The starting design was a 122-residue nanobody, modelled against an AbiEi family antitoxin from a type IV toxin-antitoxin system of Hymenobacter.

Target sequence: MLLQASYRAMAEQAQVALGSVSILLRSLQQLGLLREEAGRRRWTDPAQVLRRWVDAYGEVVRPRLTAQRYRWLDPGVARQGWQDLPLGPDTLWGGEPAAHLLLDGYLLPEYFTLYTTASRAEVMQRLRLVPDAHGKVEVLRPMDTIFHPDRPQPQAVHPLLAYADLIITTDPRNREVAHLLYEQYLPYLT

Starting nanobody: QVQLQESGGGSVQAGGSLTLSCAASGYGYLILATGWFRQAPGKENEGVAAIVSSNGATTYADSVKGRFTISRDNAKDTVYLRMNSLKPEDTAIYYCASLGLGFFTFEFYLYWGQGTQVTVSS

Modelled complex:
Amino acid sequence: MLLQASYRAMAEQAQVALGSVSILLRSLQQLGLLREEAGRRRWTDPAQVLRRWVDAYGEVVRPRLTAQRYRWLDPGVARQGWQDLPLGPDTLWGGEPAAHLLLDGYLLPEYFTLYTTASRAEVMQRLRLVPDAHGKVEVLRPMDTIFHPDRPQPQAVHPLLAYADLIITTDPRNREVAHLLYEQYLPYLT
Amino acid sequence: QVQLQESGGGSVQAGGSLTLSCAASGYGYLILATGWFRQAPGKENEGVAAIVSSNGATTYADSVKGRFTISRDNAKDTVYLRMNSLKPEDTAIYYCASLGLGFFTFEFYLYWGQGTQVTVSS
């Protein structure tokens, strides 16, 4: 739960007294950003927070990730076999492949997104990719861990990140799929 | 990771003014709100002012209402605290703090600056 992070963990991370964390959170509640329900603090407008997160991710964060574009050496992999590729311990599917996995095959991927900390050479060798500025495979380098423990699919990024990868595209079908991801995995944000 | 840098502290005579700045650097987090806090020697930390990034809403401690103004530069991740009509009781180390939401972790993080000294002499 986004608002259930331990006050102690936040105080330790920031090297401040626990009371200082409580004061800030209480100020947010006084300003109407948070509300208390059943002994828990929740966002008053979680949809607004999500929209701001998605906009900032697409406009500021994602363009700064070290993205490289590729094509498949064997084009048939896009249609069949991509799910069996040896991603390794440092690589996850994002975007359309992640949505395919998360929605039991509802979307057949046309564009492929990978998040990885592996070297360019390792990614190209393992996945049989050829550099191509107009290719349908993009490889991104995240700024922090992508191995969130609450991931429903072991080879895919968290549903929120998959949602963001789809919603920022102009493809109407990706917006429909993003809506399905939201309904299935993200209702706790509304 | 976000780093906060305060500036603008110093010494001033009672009745004077100072403006503190809190500049955020980094882009791995969405900043949701920023506040100013202060700690005088031998006293507990207290909130001074806070501002919400999305709508600019503000709150102030009663002891500074009417004298201090918190504001945010819409084009930058910089928050200001304009302090007018300063009193010796305002002498403290002033800290800015921001609540952020991680883009990859989806967790809340609290960022604090190192603090800047404000000294008001009578």

Both chains are numbered sequentially, with no antibody numbering scheme. Everything said here about structures and binding comes from computed predictions, not measurements.

The nanobody lay across a largely helical surface, with CDR3 making most of the contact. Its Leu101, Phe103 and Phe106 gathered around the target's Trp53, Phe104 reached between Tyr57 and the loop at Pro142 to Asp144, and Phe108 rested on Trp43. CDR1 met the target's Arg52, Trp53 and Arg64, CDR2 covered Leu31 and Leu33, and the framework leaned on the helix carrying Ile23 and Leu24.

The first candidate, Phe106Leu/Glu107Asn/Tyr109Lys in CDR3, ranked better than the start. Leu106 stayed against the target's Trp53, His148, His158 and Leu160 but fell short of Leu161. Asn107 grazed the target's Gln13, where the glutamate had found no steady partner, and Lys109 lay against Gln13 as the tyrosine had. The binder's Gly102 also gained a backbone hydrogen bond to Trp53. This comparison could not apportion the credit, and all three edits went forward as the parent sequence.

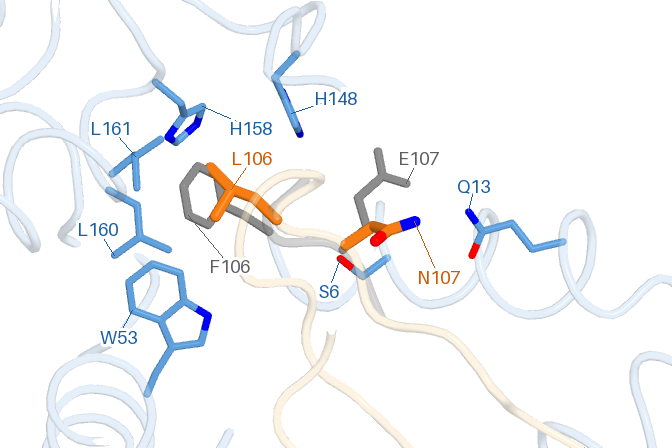
Phe106Leu and Glu107Asn near the target's Gln13, Trp53, His148 and Leu160, with old side chains gray, new ones orange and target residues blue. These views use one predicted model apiece and draw its polar contacts as dashes; the discussion ignores those that don't recur across predictions.

With Leu106Lys, predicted affinity was far lower. The leucine had sat among the target's Trp53, Leu160 and neighbouring histidines, whereas the lysine version could not be placed with confidence. A positive charge was probably costly in such aromatic and nonpolar surroundings.

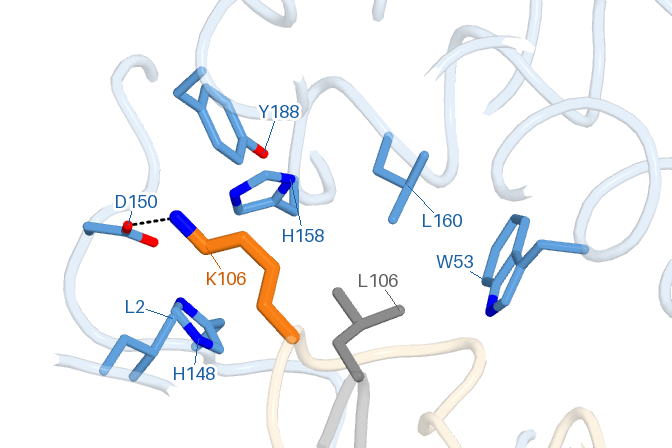
Leu106Lys with the target's Trp53, His148, His158 and Leu160.

Phe103Leu, also in CDR3, ranked far worse than the parent sequence. The phenylalanine had fitted against the target's Trp53, Ala56, Tyr57 and Val61, and without it no reliable complex emerged. Leucine is hydrophobic too, so the likely loss was the reach and flat face of the ring.

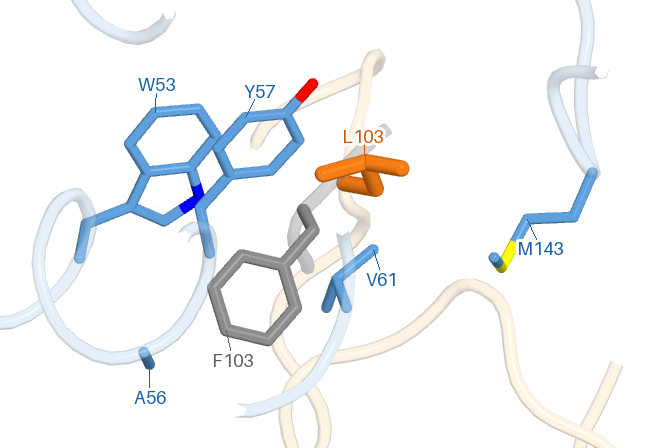
Phe103Leu beside the target's Trp53, Ala56, Tyr57 and Val61.

Leu99Asp, near the base of CDR3, lowered predicted affinity. The leucine had rested on the target's Met10, while the aspartate only brushed Leu24 and Leu28, and the binder's Thr105 lost its backbone hydrogen bond to His148. These nonpolar neighbours presumably offered a carboxylate nothing in exchange for the water it shed.

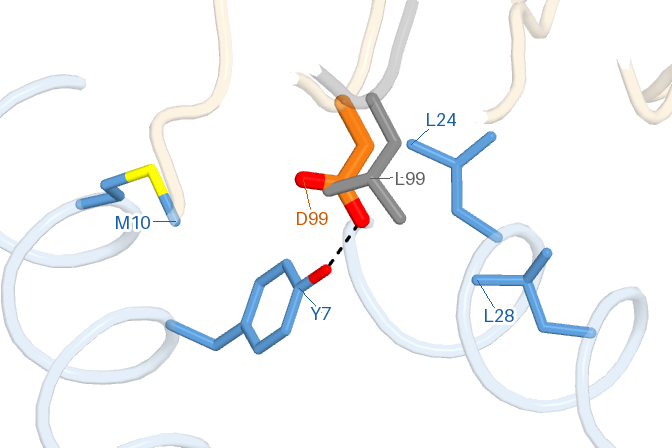
Leu99Asp among the target's Tyr7, Met10, Leu24 and Leu28.

The candidate carrying Phe104Trp ranked worse. The indole kept the target's Tyr57, Leu65 and Pro142 and reached Tyr115 and Leu161, but gave up Val61, Met143 and Asp144. Next door, the binder's Thr105 also came off Asp144. The larger ring seemed to sit differently, at the expense of the hold on that target loop.

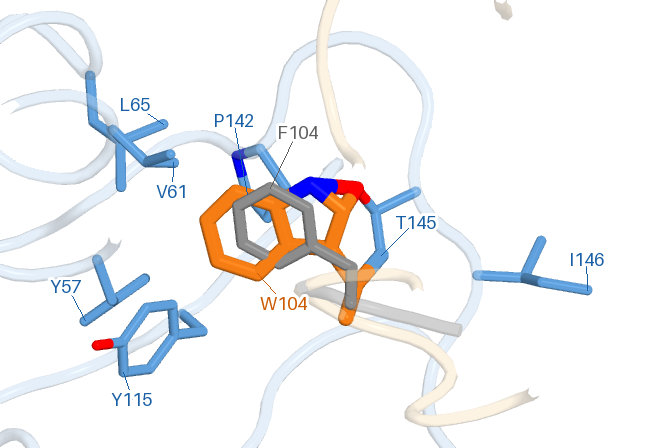
Phe104Trp with the target's Tyr57, Val61, Leu65, Tyr115 and Pro142.

Tyr29Phe/Ala57Lys/Gly102Asp, one edit in each CDR, ranked far worse and left the binding mode uncertain. In the parent sequence, Tyr29 had no steady contact, Ala57 just reached the target's Leu31, and Gly102 made the backbone bond to Trp53. A charged side chain at that glycine was a plausible cause, but the edits were not separated.

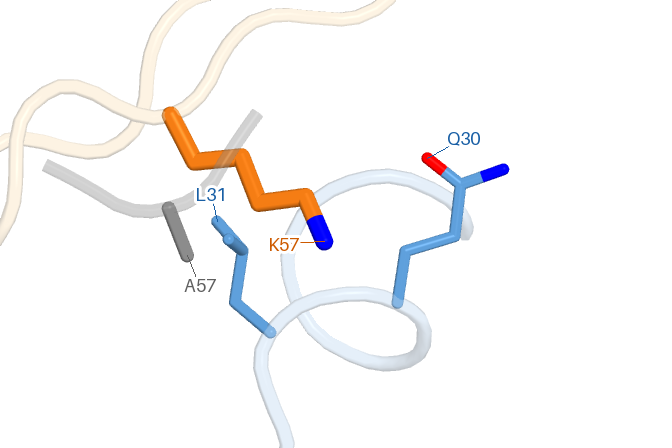
Ala57Lys near the target's Gln30 and Leu31.

Leu106Phe, which restored the original residue, left predicted affinity essentially unchanged. The ring met the same target residues as the leucine: Trp53, His148, His158 and Leu160. The binder's Phe104 regained Leu161, while hydrogen bonds from Thr59 to the target's Gln30 and from Thr105 to His148 disappeared. The earlier gain therefore probably owed more to Asn107, Lys109 or both. Leucine stayed in the parent sequence.

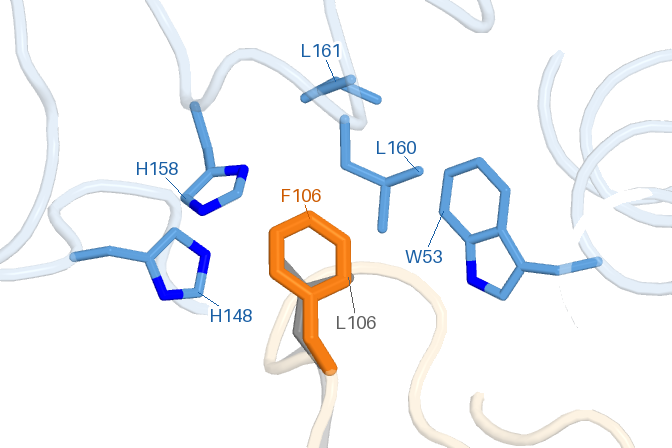
Leu106Phe against the target's Trp53, His148, His158 and Leu160.

For Ala57Gly/Phe103Leu/Asn107Gly, predicted affinity was lower. Gly57 still skimmed the target's Leu31, Gly107 lost the light touch on Gln13, and Leu103 held only Val61, leaving Trp53, Ala56 and Tyr57. The binder's Val52 picked up Ser27 and Leu28, but Ser54 left Arg52, and Thr105 left Asp144 and His148. The reduced contact at 103 agreed with the result for that edit alone, though the contacts did not explain why this combination suffered less.

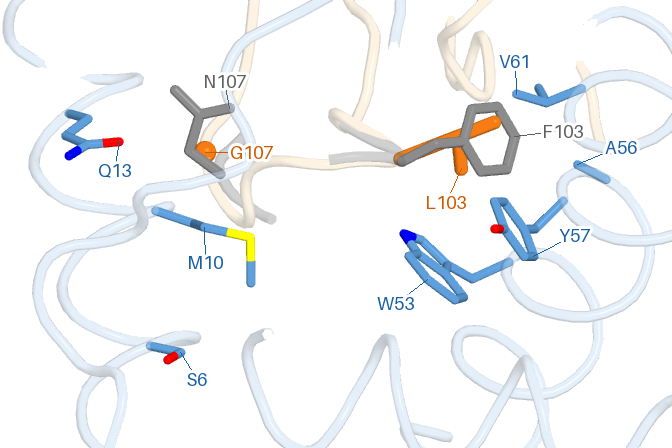
Phe103Leu and Asn107Gly with the target's Gln13, Trp53, Tyr57 and Val61.

Leu101Asn/Phe104Tyr/Lys109Leu ranked far worse, with no dependable model of the complex. The edits made the binder's contact with Trp53 polar, added a hydroxyl to the ring lying by the target's Val61 and Leu65, and removed the charge beside Gln13. Either of the first two might have disturbed nonpolar packing, but none could be singled out.

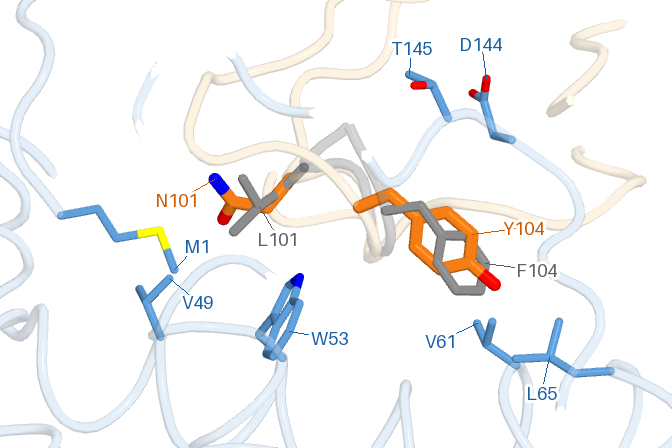
Leu101Asn and Phe104Tyr near the target's Trp53, Val61, Leu65 and Asp144.

In CDR2, Val52Phe gave a lower predicted affinity. Valine had touched the target's Leu31 and Leu33, whereas phenylalanine touched only Leu33, and the binder's Thr105 lost Asp144. The ring was probably too bulky to settle against this leucine pair.

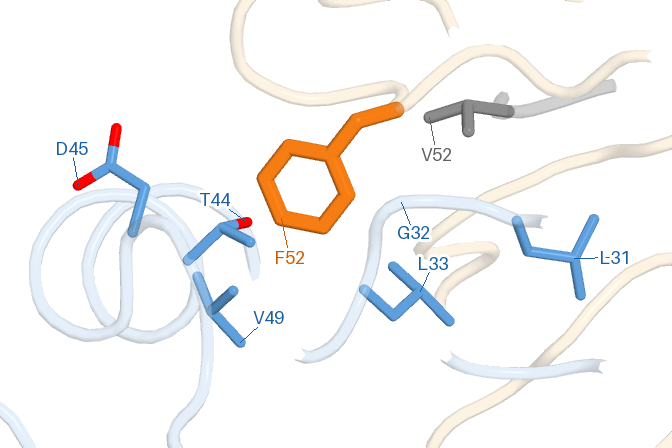
Val52Phe beside the target's Leu31 and Leu33.

Predicted affinity fell steeply with Gly102Tyr in CDR3. The glycine had hydrogen-bonded to the target's Trp53 through its backbone, and the tyrosine version had no trustworthy placement. As the candidate containing Asp102 had hinted, the loop may need glycine here, either for lack of room or for the backbone angles it allows.

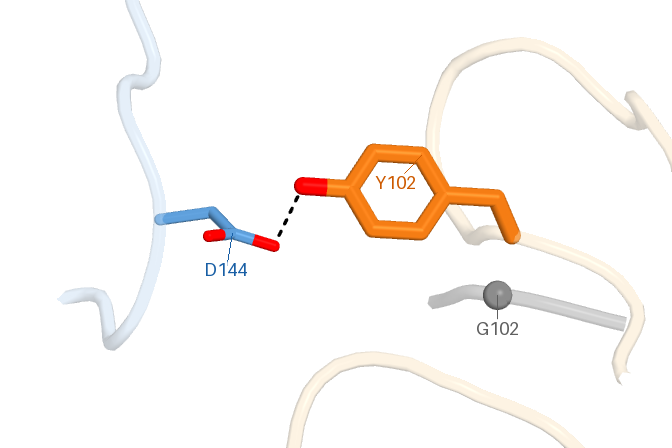
Gly102Tyr with the target's Asp144.

Leu106Ser ranked better and became the parent sequence. Serine kept the target's His158 and Leu160 while releasing Trp53 and His148. Around it, the binder's Leu101 reached Leu160, Phe104 reached Tyr115, and Thr105 traded its bond to His148 for a backbone-to-backbone hydrogen bond with the target's Thr145. In CDR1, Tyr27 lost Met143. A small, neutral residue apparently let CDR3 settle more favourably. Since phenylalanine and leucine had been equivalent, the trouble with lysine was more likely its charge than any need for hydrophobic bulk.

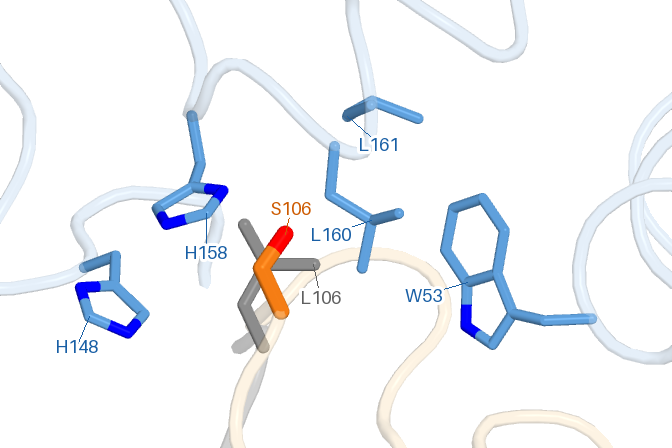
Leu106Ser with the target's Trp53, His148, His158 and Leu160.

Phe103Trp made predicted affinity far lower. The indole touched the same target residues as the phenylalanine, Trp53, Ala56, Tyr57 and Val61, but its neighbours shifted. The binder's Phe104 lost Tyr115, Asn107 lost a hydrogen bond to His148, and Thr105 went back from Thr145 to His148, while Tyr27 regained Met143. The extra bulk may have undone the new CDR3 arrangement, although the contacts only partly explained so large a drop.

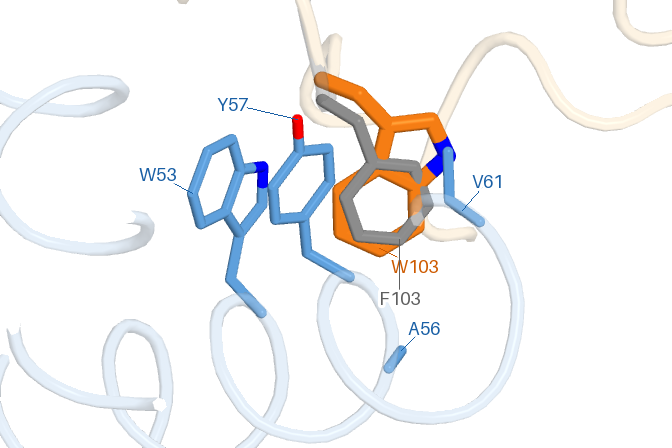
Phe103Trp against the target's Trp53, Ala56, Tyr57 and Val61.

Val52Ala raised predicted affinity and was carried into the parent sequence. Alanine kept the target's Leu33 and let go of Leu31, while the binder's Thr59 gained packing against Gln30. Taken with the phenylalanine result, this suggested that a smaller side chain let CDR2 lie more comfortably on the target.

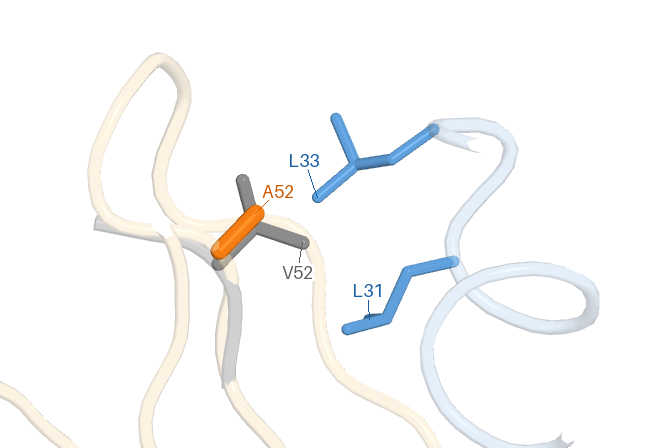
Val52Ala beside the target's Leu31 and Leu33.

The CDR3 edit Phe108His ranked far worse. Histidine kept the phenylalanine's contact with the target's Trp43, added Met1 and Leu2, and made a backbone hydrogen bond to Gln13. Elsewhere, however, the binder's Tyr27 lost Arg64, and Phe104 exchanged Tyr115 and Asp144 for Ile146. The polar ring probably suited this nonpolar patch poorly, and its new contacts did not compensate.

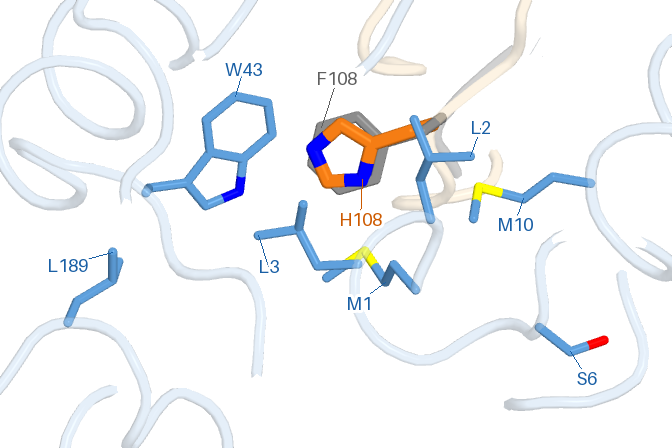
Phe108His among the target's Met1, Leu2, Met10 and Trp43.

The best design overall carried Val52Ala/Phe106Ser/Glu107Asn/Tyr109Lys relative to the start. It ranked far better than the starting nanobody, and its interface was predicted with confidence.

Final nanobody: QVQLQESGGGSVQAGGSLTLSCAASGYGYLILATGWFRQAPGKENEGVAAIASSNGATTYADSVKGRFTISRDNAKDTVYLRMNSLKPEDTAIYYCASLGLGFFTSNFKLYWGQGTQVTVSS

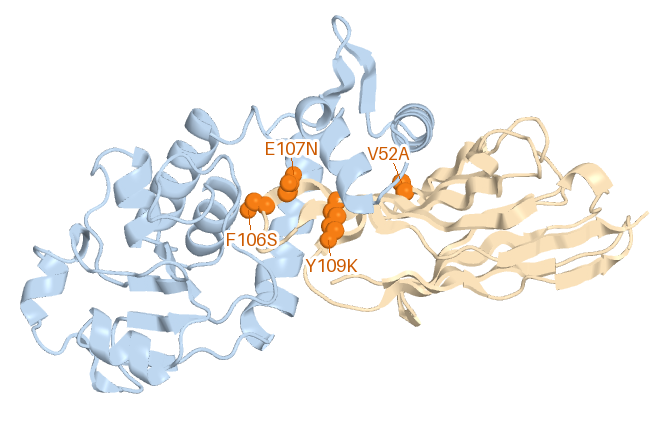
The whole final complex, with the target pale blue, the binder pale orange and the side chains that differ from the start as orange spheres.

For this target, the predictions favoured a CDR3 anchored by nonpolar side chains of well-matched size. Phenylalanine was preferred at binder position 103, against the target's Trp53, Ala56, Tyr57 and Val61; at 104, between Tyr57 and the Pro142 loop; and at 108, on Trp43. Leucine suited 99, by the target's Met10 and Leu28, and was retained at 101, by Trp53, though that position was never edited alone. Glycine at 102 kept a backbone bond to Trp53.

Beside those anchors, the predictions favoured small residues: alanine at 52 against the target's Leu33, and serine at 106, which came with backbone pairing between the binder's Thr105 and the target's Thr145. Asn107 and Lys109 were supported only together. They argued against charge at 99 or 106, histidine at 108, leucine at 103, and added bulk at 52, 102, 103 or 104, even where the replacement touched as much of the target as before.